Editing a minibinder against mycothiol acetyltransferase

The target is mycothiol acetyltransferase: MIKILDIYFPGIIGFITQLHAEYYSKNWDFGLYFESKVATELSEFLNRFDPSRDGIWTLHVDDAFVGSIVIDGLNSDSEGARLRWFILDPKYQGRGMGNLLMEKAILFCKDKGYRRVYLWTFEGLDAARYLYEKFGFKLCKEHEDTQWGKKVTEEIFELLL

The starting minibinder is: SWHVEMMFGLSDLDEALDEIIEFMDAVDKPVSKARRKDDEEEEKELEAAISEIVKDFDDEDWEVEPKFDGDDRSVVITVEEKEK

A model of the two together, with the target as the first chain:
Amino acid sequence: MIKILDIYFPGIIGFITQLHAEYYSKNWDFGLYFESKVATELSEFLNRFDPSRDGIWTLHVDDAFVGSIVIDGLNSDSEGARLRWFILDPKYQGRGMGNLLMEKAILFCKDKGYRRVYLWTFEGLDAARYLYEKFGFKLCKEHEDTQWGKKVTEEIFELLL
Amino acid sequence: SWHVEMMFGLSDLDEALDEIIEFMDAVDKPVSKARRKDDEEEEKELEAAISEIVKDFDDEDWEVEPKFDGDDRSVVITVEEKEK
Repeated sequence: MIKILDIYFPGIIGFITQLHAEYYSKNWDFGLYFESKVATELSEFLNRFDPSRDGIWTLHVDDAFVGSIVIDGLNSDSEGARLRWFILDPKYQGRGMGNLLMEKAILFCKDKGYRRVYLWTFEGLDAARYLYEKFGFKLCKEHEDTQWGKKVTEEIFELLL
Repeated sequence: SWHVEMMFGLSDLDEALDEIIEFMDAVDKPVSKARRKDDEEEEKELEAAISEIVKDFDDEDWEVEPKFDGDDRSVVITVEEKEK
């Protein structure tokens, strides 16, 4: 049973943060600083959540949390809507579930009249890049950065609606 | 404001993906409208719109059941693949 929720529930910050921490520590050797920043920024976002501009969706399989996606509309008038914390448990990747989450987010952006959606990602996240490009996102900026404890290329992808 | 929970009981999401996306998109429109106005008349319009969408989608391949909770301002929509 696949379930999609569009509302806060107790534990959501913990689930999203934990999945990010486990994925990026295993596959990118990121540590405390990355995990801490995810937890802090997600908490800030949820404390200022406004349903007129923001959206959050979680995916569950057999009542287990497996993924999320967020649209952060705070700066939508100047920069566009920011797609954030898009992640899927590796066990459920490649089975169409990322498409469900992305579709919810993009339809939300169209409904809100957003003209630009953008996201930050890392070079080498090939499965995520494939999905961004499938939905029409295009690379618009990249640069090298060492803030995460090693040298990585950070990228901005954007979708014009 | 209204929130929606969607549940999918199916064996292969990849094969059903386009149909499920089309259904989700159809449901999201009246839900978004109900969130903007958030009154008793809009609740009735939401229920009517969801019922029409469910009726159009419930066919030989799919069984669809909406459950409304006006007190919680929520709708739970269960979509199950019919056995064949």

All structures and outcomes here are computed predictions, and none has been confirmed by experiment.

Trial 1. Checked in silico, M6E/D14E/S32L looks like a major downgrade. In the starting design, the binder's Met6 lies in the first strand and pairs backbone to backbone with the target's Ile4. On the binder's first helix, Asp14 rests against the target's Arg95 and hydrogen-bonds to the backbone of Gly96, while Ser32 hydrogen-bonds to the target's Asp111. The variant has no reliable pose, so its contacts are unknown and the blame cannot be divided. The starting sequence remains the working design.

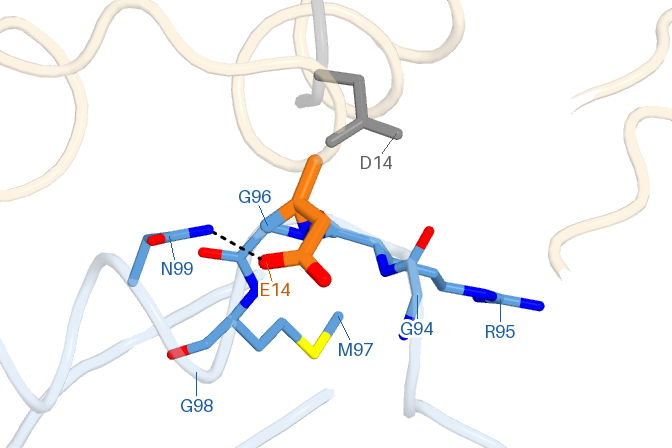
D14E beside the target's Arg95, Gly96 and Met97, with the old side chain in gray, the new one in orange and target residues in blue. The close-ups each come from a single predicted structure, whose polar contacts are dashed; the text counts only contacts that most of the models share.

Trial 2. Variant V4L/L13F/D14E, scored against the target, shows a large loss in predicted affinity. The binder's Val4 makes a backbone hydrogen bond to the target's Asp6, and its Leu13, on the first helix, nestles among the target's Ile2, Gly96, Met97 and Leu100. Every edit lengthens or enlarges a side chain, so crowding is conceivable, but no convincing complex emerges to show it. The edits are dropped.

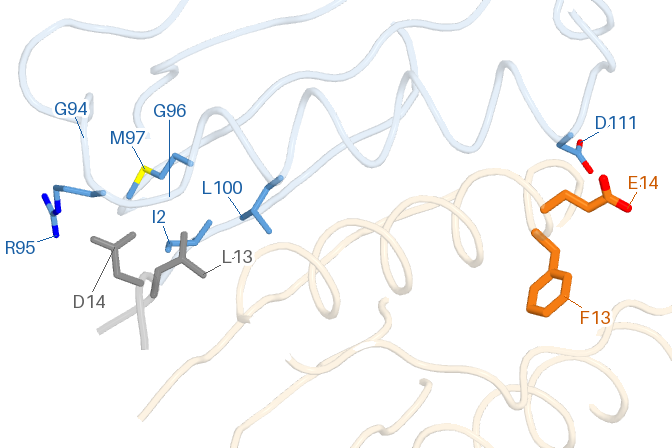
L13F and D14E laid onto the earlier pose, near the target's Ile2, Arg95, Gly96, Met97 and Leu100.

Trial 3. The E5I variant, set against the working design, is predicted to bind about equally well. The binder's Glu5 lies against Lys3 and Leu5 on the target's strand, and isoleucine touches the same residues. This suggests that the negative charge is dispensable here, even beside a lysine. With nothing gained, Glu5 stays.

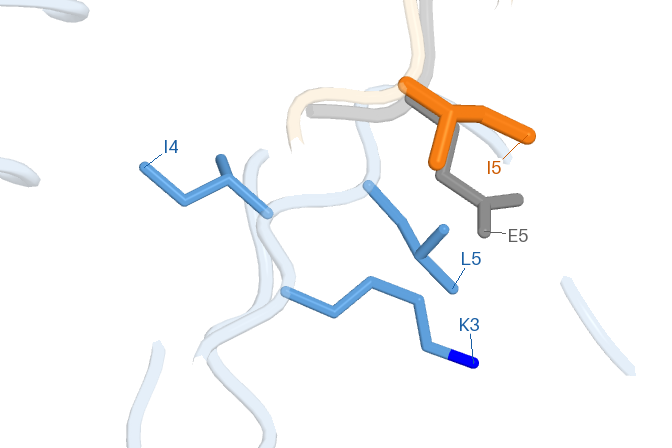
E5I alongside the target's Lys3, Ile4 and Leu5.

Trial 4. On its own, V4L sharply weakens predicted affinity for the target. The variant cannot be placed with any certainty, although binder position 4 is linked to the target's Asp6 through a backbone hydrogen bond that leucine could also make. Valine's branched shape favors strands, which might matter, but the contacts do not explain the loss. Val4 is retained.

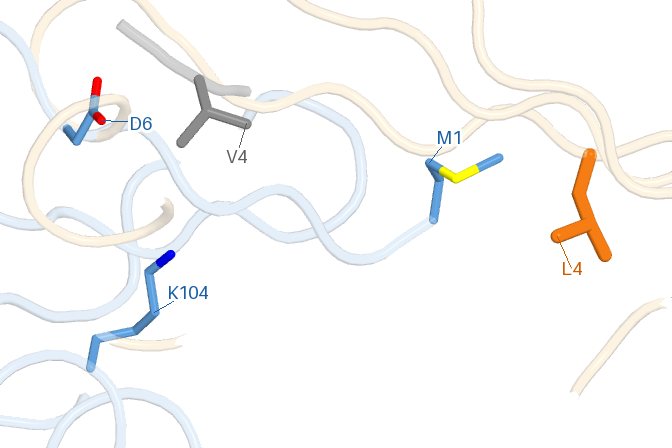
V4L laid onto the earlier pose, with the target's Met1, Asp6 and Lys104.

Trial 5. For the M24S variant, the computed strength of binding shrinks drastically. The binder's Met24 reaches from the first helix to Leu100, Glu103 and Lys104 on the target's helix, where a long, flexible side chain can settle against both the leucine and the carbon stems of the charged residues. Serine is short and polar, and the variant has no dependable pose. The likely cause is the loss of central nonpolar packing, and Met24 stays.

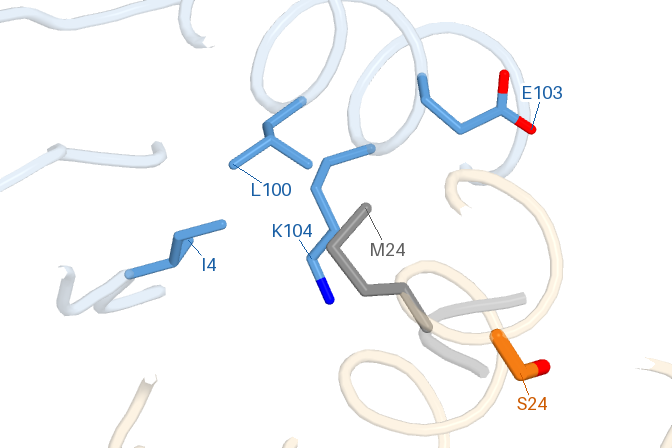
M24S laid onto the earlier pose, facing the target's Ile4, Leu100, Glu103 and Lys104.

Trial 6. Should R35Y be made, recognition of the target is expected to deteriorate badly. The binder's Arg35, far along the first helix, forms a salt bridge with the target's Asp6. Tyrosine offers a ring and a hydroxyl but no positive charge, and the prediction no longer settles on a binding mode. The salt bridge may well be an anchor, though a poor fit of the ring could also contribute. Arg35 is kept.

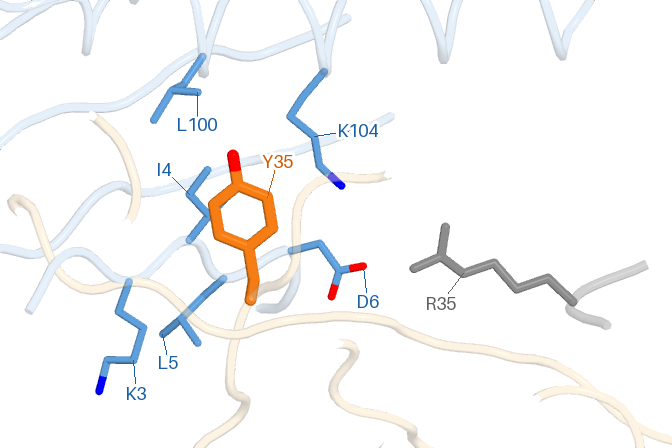
R35Y laid onto the earlier pose, with the target's Lys3 through Asp6, Leu100 and Lys104.

Trial 7. Checked in silico, L13F/D14E/D28Q looks like a downgrade. The binder's Phe13 still touches the target's Ile2 and Leu100 but loses Gly96 and Met97. Glu14 stays against the target's Arg95 yet gives up the hydrogen bond to the Gly96 backbone. Further along the binder's helix, Gln28 trades aspartate's salt bridge with the target's Lys104 for a hydrogen bond, keeps its contact with Leu107 and adds a hydrogen bond to that residue's backbone. The binder's Met24 also gains the target's Ile4, and its Asp25 is no longer close to the like charge of Glu103. A looser fit around Gly96 may outweigh these gains, but no edit is isolated, and none is carried forward.

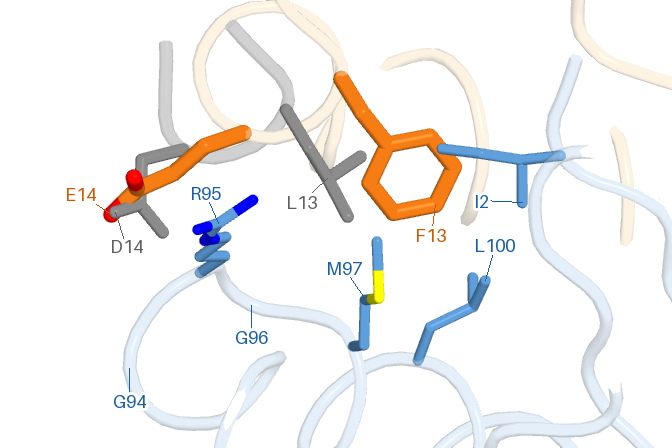
L13F and D14E near the target's Ile2, Arg95, Gly96, Met97 and Leu100.

Trial 8. Variant D25E/S32L/W62F, scored against the target, suffers a steep loss in predicted affinity. The binder's Asp25 touches the target's Leu107 and Glu103, and a longer acid might sharpen the repulsion with the latter. Leucine at binder position 32 cannot make serine's hydrogen bond to Asp111. Trp62, in the binder's second strand, has no consistent contact with the target, so any effect there would probably be indirect. Without a trustworthy pose these remain guesses, and the working design stands.

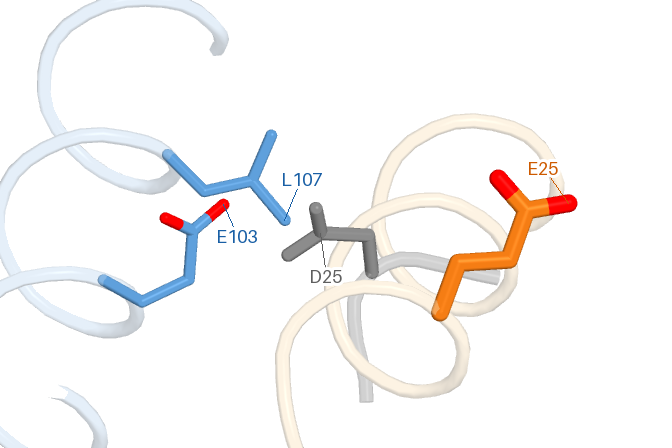
D25E laid onto the earlier pose, beside the target's Glu103 and Leu107.

Trial 9. The I21L variant, set against the working design, is predicted to be a stronger binder. Ile21, on the binder's first helix, touches only the target's Glu103, whereas leucine also reaches Leu100. Leucine branches farther from the backbone and is more at home in a helix, which may help it fit this nonpolar spot. Elsewhere, the binder's His3 gains a hydrogen bond to the target's Asp6, its Leu17 loses Gly96 and Leu100, and its Asp28 loses the salt bridge with Lys104. The design improves despite those losses, and I21L joins the working design.

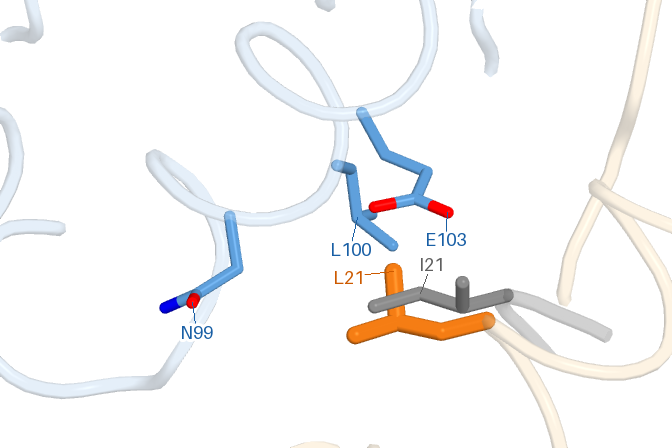
I21L against the target's Asn99, Leu100 and Glu103.

Trial 10. Adding V4L/E5I/S32L greatly weakens predicted affinity for the target. Before the edits, the binder's Val4 and Glu5 run along the target's Lys3, Leu5 and Asp6, and its Ser32 touches and hydrogen-bonds to Asp111. Afterward there is no credible pose to inspect. V4L is a suspect, since it was harmful alone while E5I was neutral, but those trials predate Leu21. All three edits are discarded.

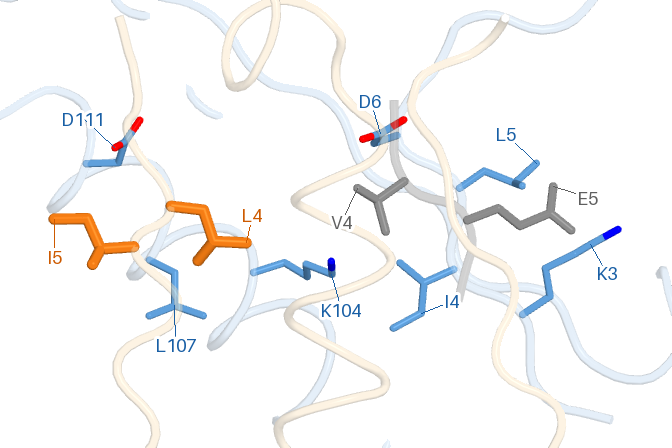
E5I and V4L laid onto the earlier pose, near the target's Lys3, Ile4, Leu5 and Asp6.

Trial 11. For the V4L/M6L/D28Q variant, the computed strength of binding grows. The binder's Leu4 and Leu6 preserve the backbone hydrogen bonds to the target's Asp6 and Ile4, although Leu6 lacks methionine's contact with Lys104. The binder's Gln28 now hydrogen-bonds to that lysine and still leans on Leu107. Meanwhile, the binder's Met24 picks up the target's Ile4 and its Asp25 touches Glu103, while His3 loses its hydrogen bond to Asp6 and Ser32 eases away from Asp111.

The surprise is V4L, present until now only in variants that fared far worse. Its new partners may compensate for it or make room for it, but the gain can be credited only to the set. All three edits enter the working design.

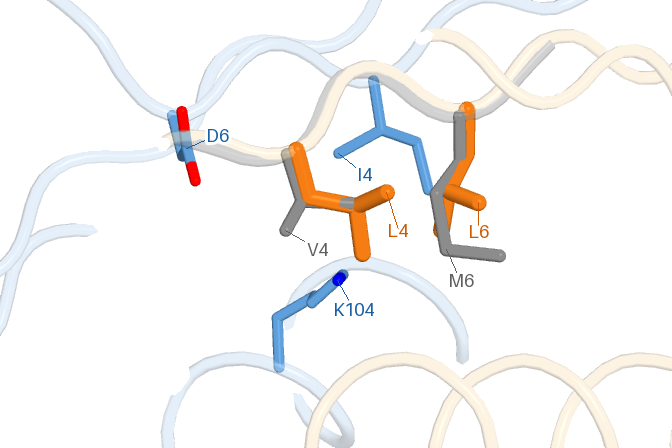
M6L and V4L with the target's Ile4, Asp6 and Lys104.

Trial 12. Should L4K/L17N/S32R be made, recognition of the target is expected to deteriorate severely. In the working design, the binder's Leu4 has its backbone bond to the target's Asp6, Leu17 rests on Asn99, and Ser32 only grazes Asp111. New positive charges near those aspartates look attractive on paper, yet no well-defined complex forms. Swapping two leucines for polar residues may cost too much packing, and asparagine is a poor helix former, but the cause is unresolved. The edits are left behind.

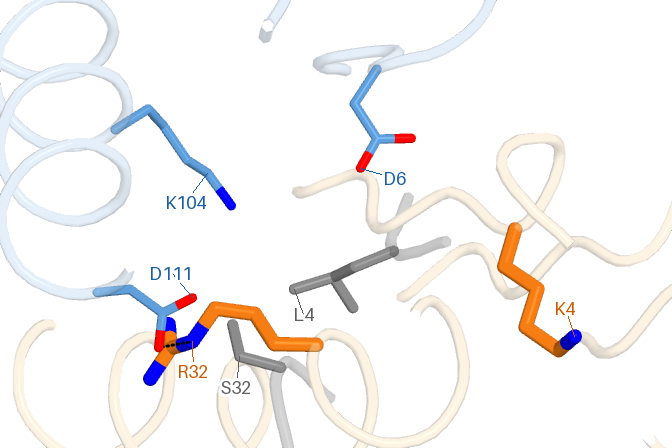
S32R and L4K with the target's Asp6, Lys104 and Asp111.

Trial 13. Checked in silico, L13F by itself looks like a serious downgrade. The binder's Leu13 fits against the target's Gly96, Met97 and Leu100. Phenylalanine keeps Gly96 and Leu100 and reaches Ile2, but loses Met97, as it did in trial 7. Farther along the helix, the binder's Met24 and Asp25 both lose touch with the target's Glu103. The rigid ring may be too bulky for this site and shift the helix slightly. Leu13 stays.

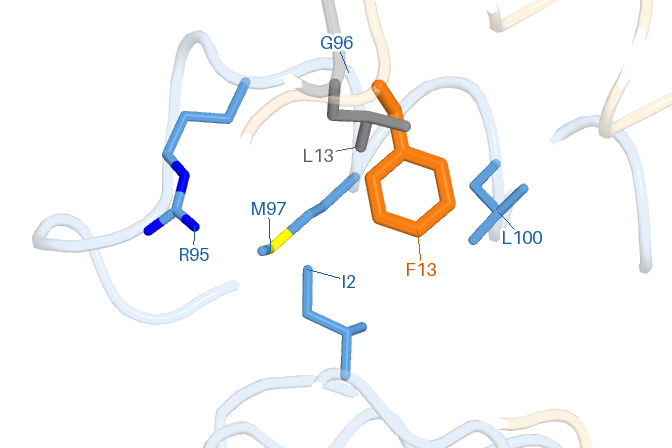
L13F among the target's Ile2, Arg95, Gly96, Met97 and Leu100.

Trial 14. Variant S32L, scored against the target, shows essentially no change in predicted affinity. Where the binder's Ser32 just brushes Asp111, leucine lies against both Asp111 and Phe108 of the target. The binder's Leu13 also gains Ile2, its Leu17 regains Gly96, and its Gln28 hydrogen-bonds to the backbone of Lys104. These additions bring no clear benefit, so Ser32 is retained. The result also cautions against blaming S32L for trials 1, 8 and 10, although serine still had its hydrogen bond in those backgrounds.

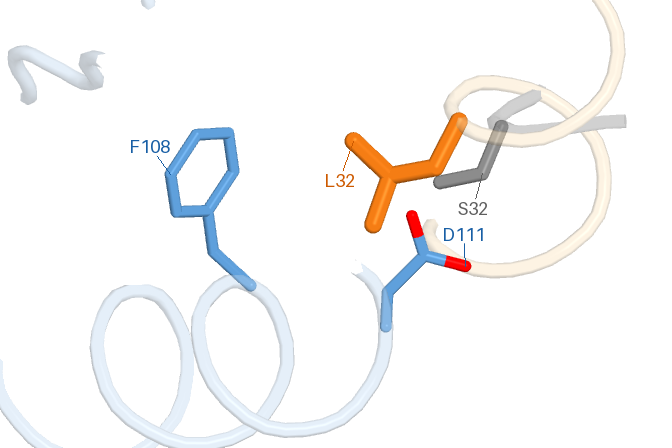
S32L next to the target's Phe108 and Asp111.

Trial 15. The E5L/L13F/S32G variant, set against the working design, is predicted to be a far weaker binder. The edits alter the binder's contacts with the target's Lys3 and Leu5, with the patch around Met97 and, marginally, with Asp111, and no reliable pose results. L13F was very damaging alone on this same design and could account for the loss. Glycine may also loosen the helix, but neither it nor E5L is tested separately. The working design is unchanged.

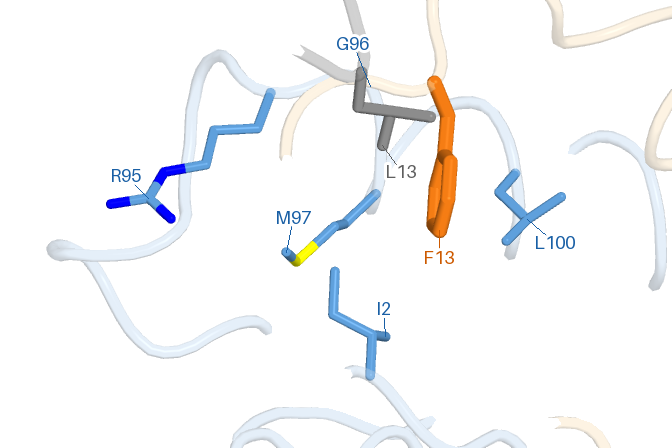
L13F with the target's Ile2, Arg95, Gly96, Met97 and Leu100.

The best design overall comes from trial 11 and carries V4L/M6L/I21L/D28Q. It has a confidently modelled interface and is predicted to bind far better than the starting design.

Its sequence is: SWHLELMFGLSDLDEALDEILEFMDAVQKPVSKARRKDDEEEEKELEAAISEIVKDFDDEDWEVEPKFDGDDRSVVITVEEKEK

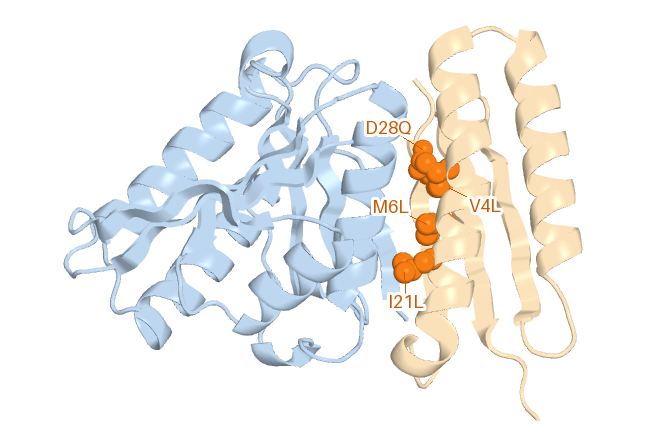
The whole final complex, with the target in pale blue, the binder in pale orange and the side chains that differ from the start as orange spheres.

For this target, the predictions favor a binder that pairs a strand with the target's first residues and lays a helix along the surface from Gly96 to Asp111. Binder positions 4, 6 and 8 supply backbone hydrogen bonds to the target's Asp6, Ile4 and Ile2. Position 5 accepts glutamate or isoleucine, while leucine at position 4 is favored only in the design that also has Leu6, Leu21 and Gln28.

On the binder's helix, the predictions favor flexible, nonaromatic, nonpolar side chains around the target's Leu100: leucine at 13 and 21, and methionine at 24. Polar residues flank them, with Asp14 at the target's Gly96 backbone, Gln28 at Lys104, and Arg35 and Arg36 opposite Asp6 and Asp111, although Arg36 is never varied. Position 32 takes serine or leucine in the final background. The clearest things to avoid are phenylalanine at 13, a small polar residue like serine at 24, and trading the charge at 35 for tyrosine. Glutamate at 14 appears only in variants predicted to be weaker, but always alongside other edits, so the case against it is less certain.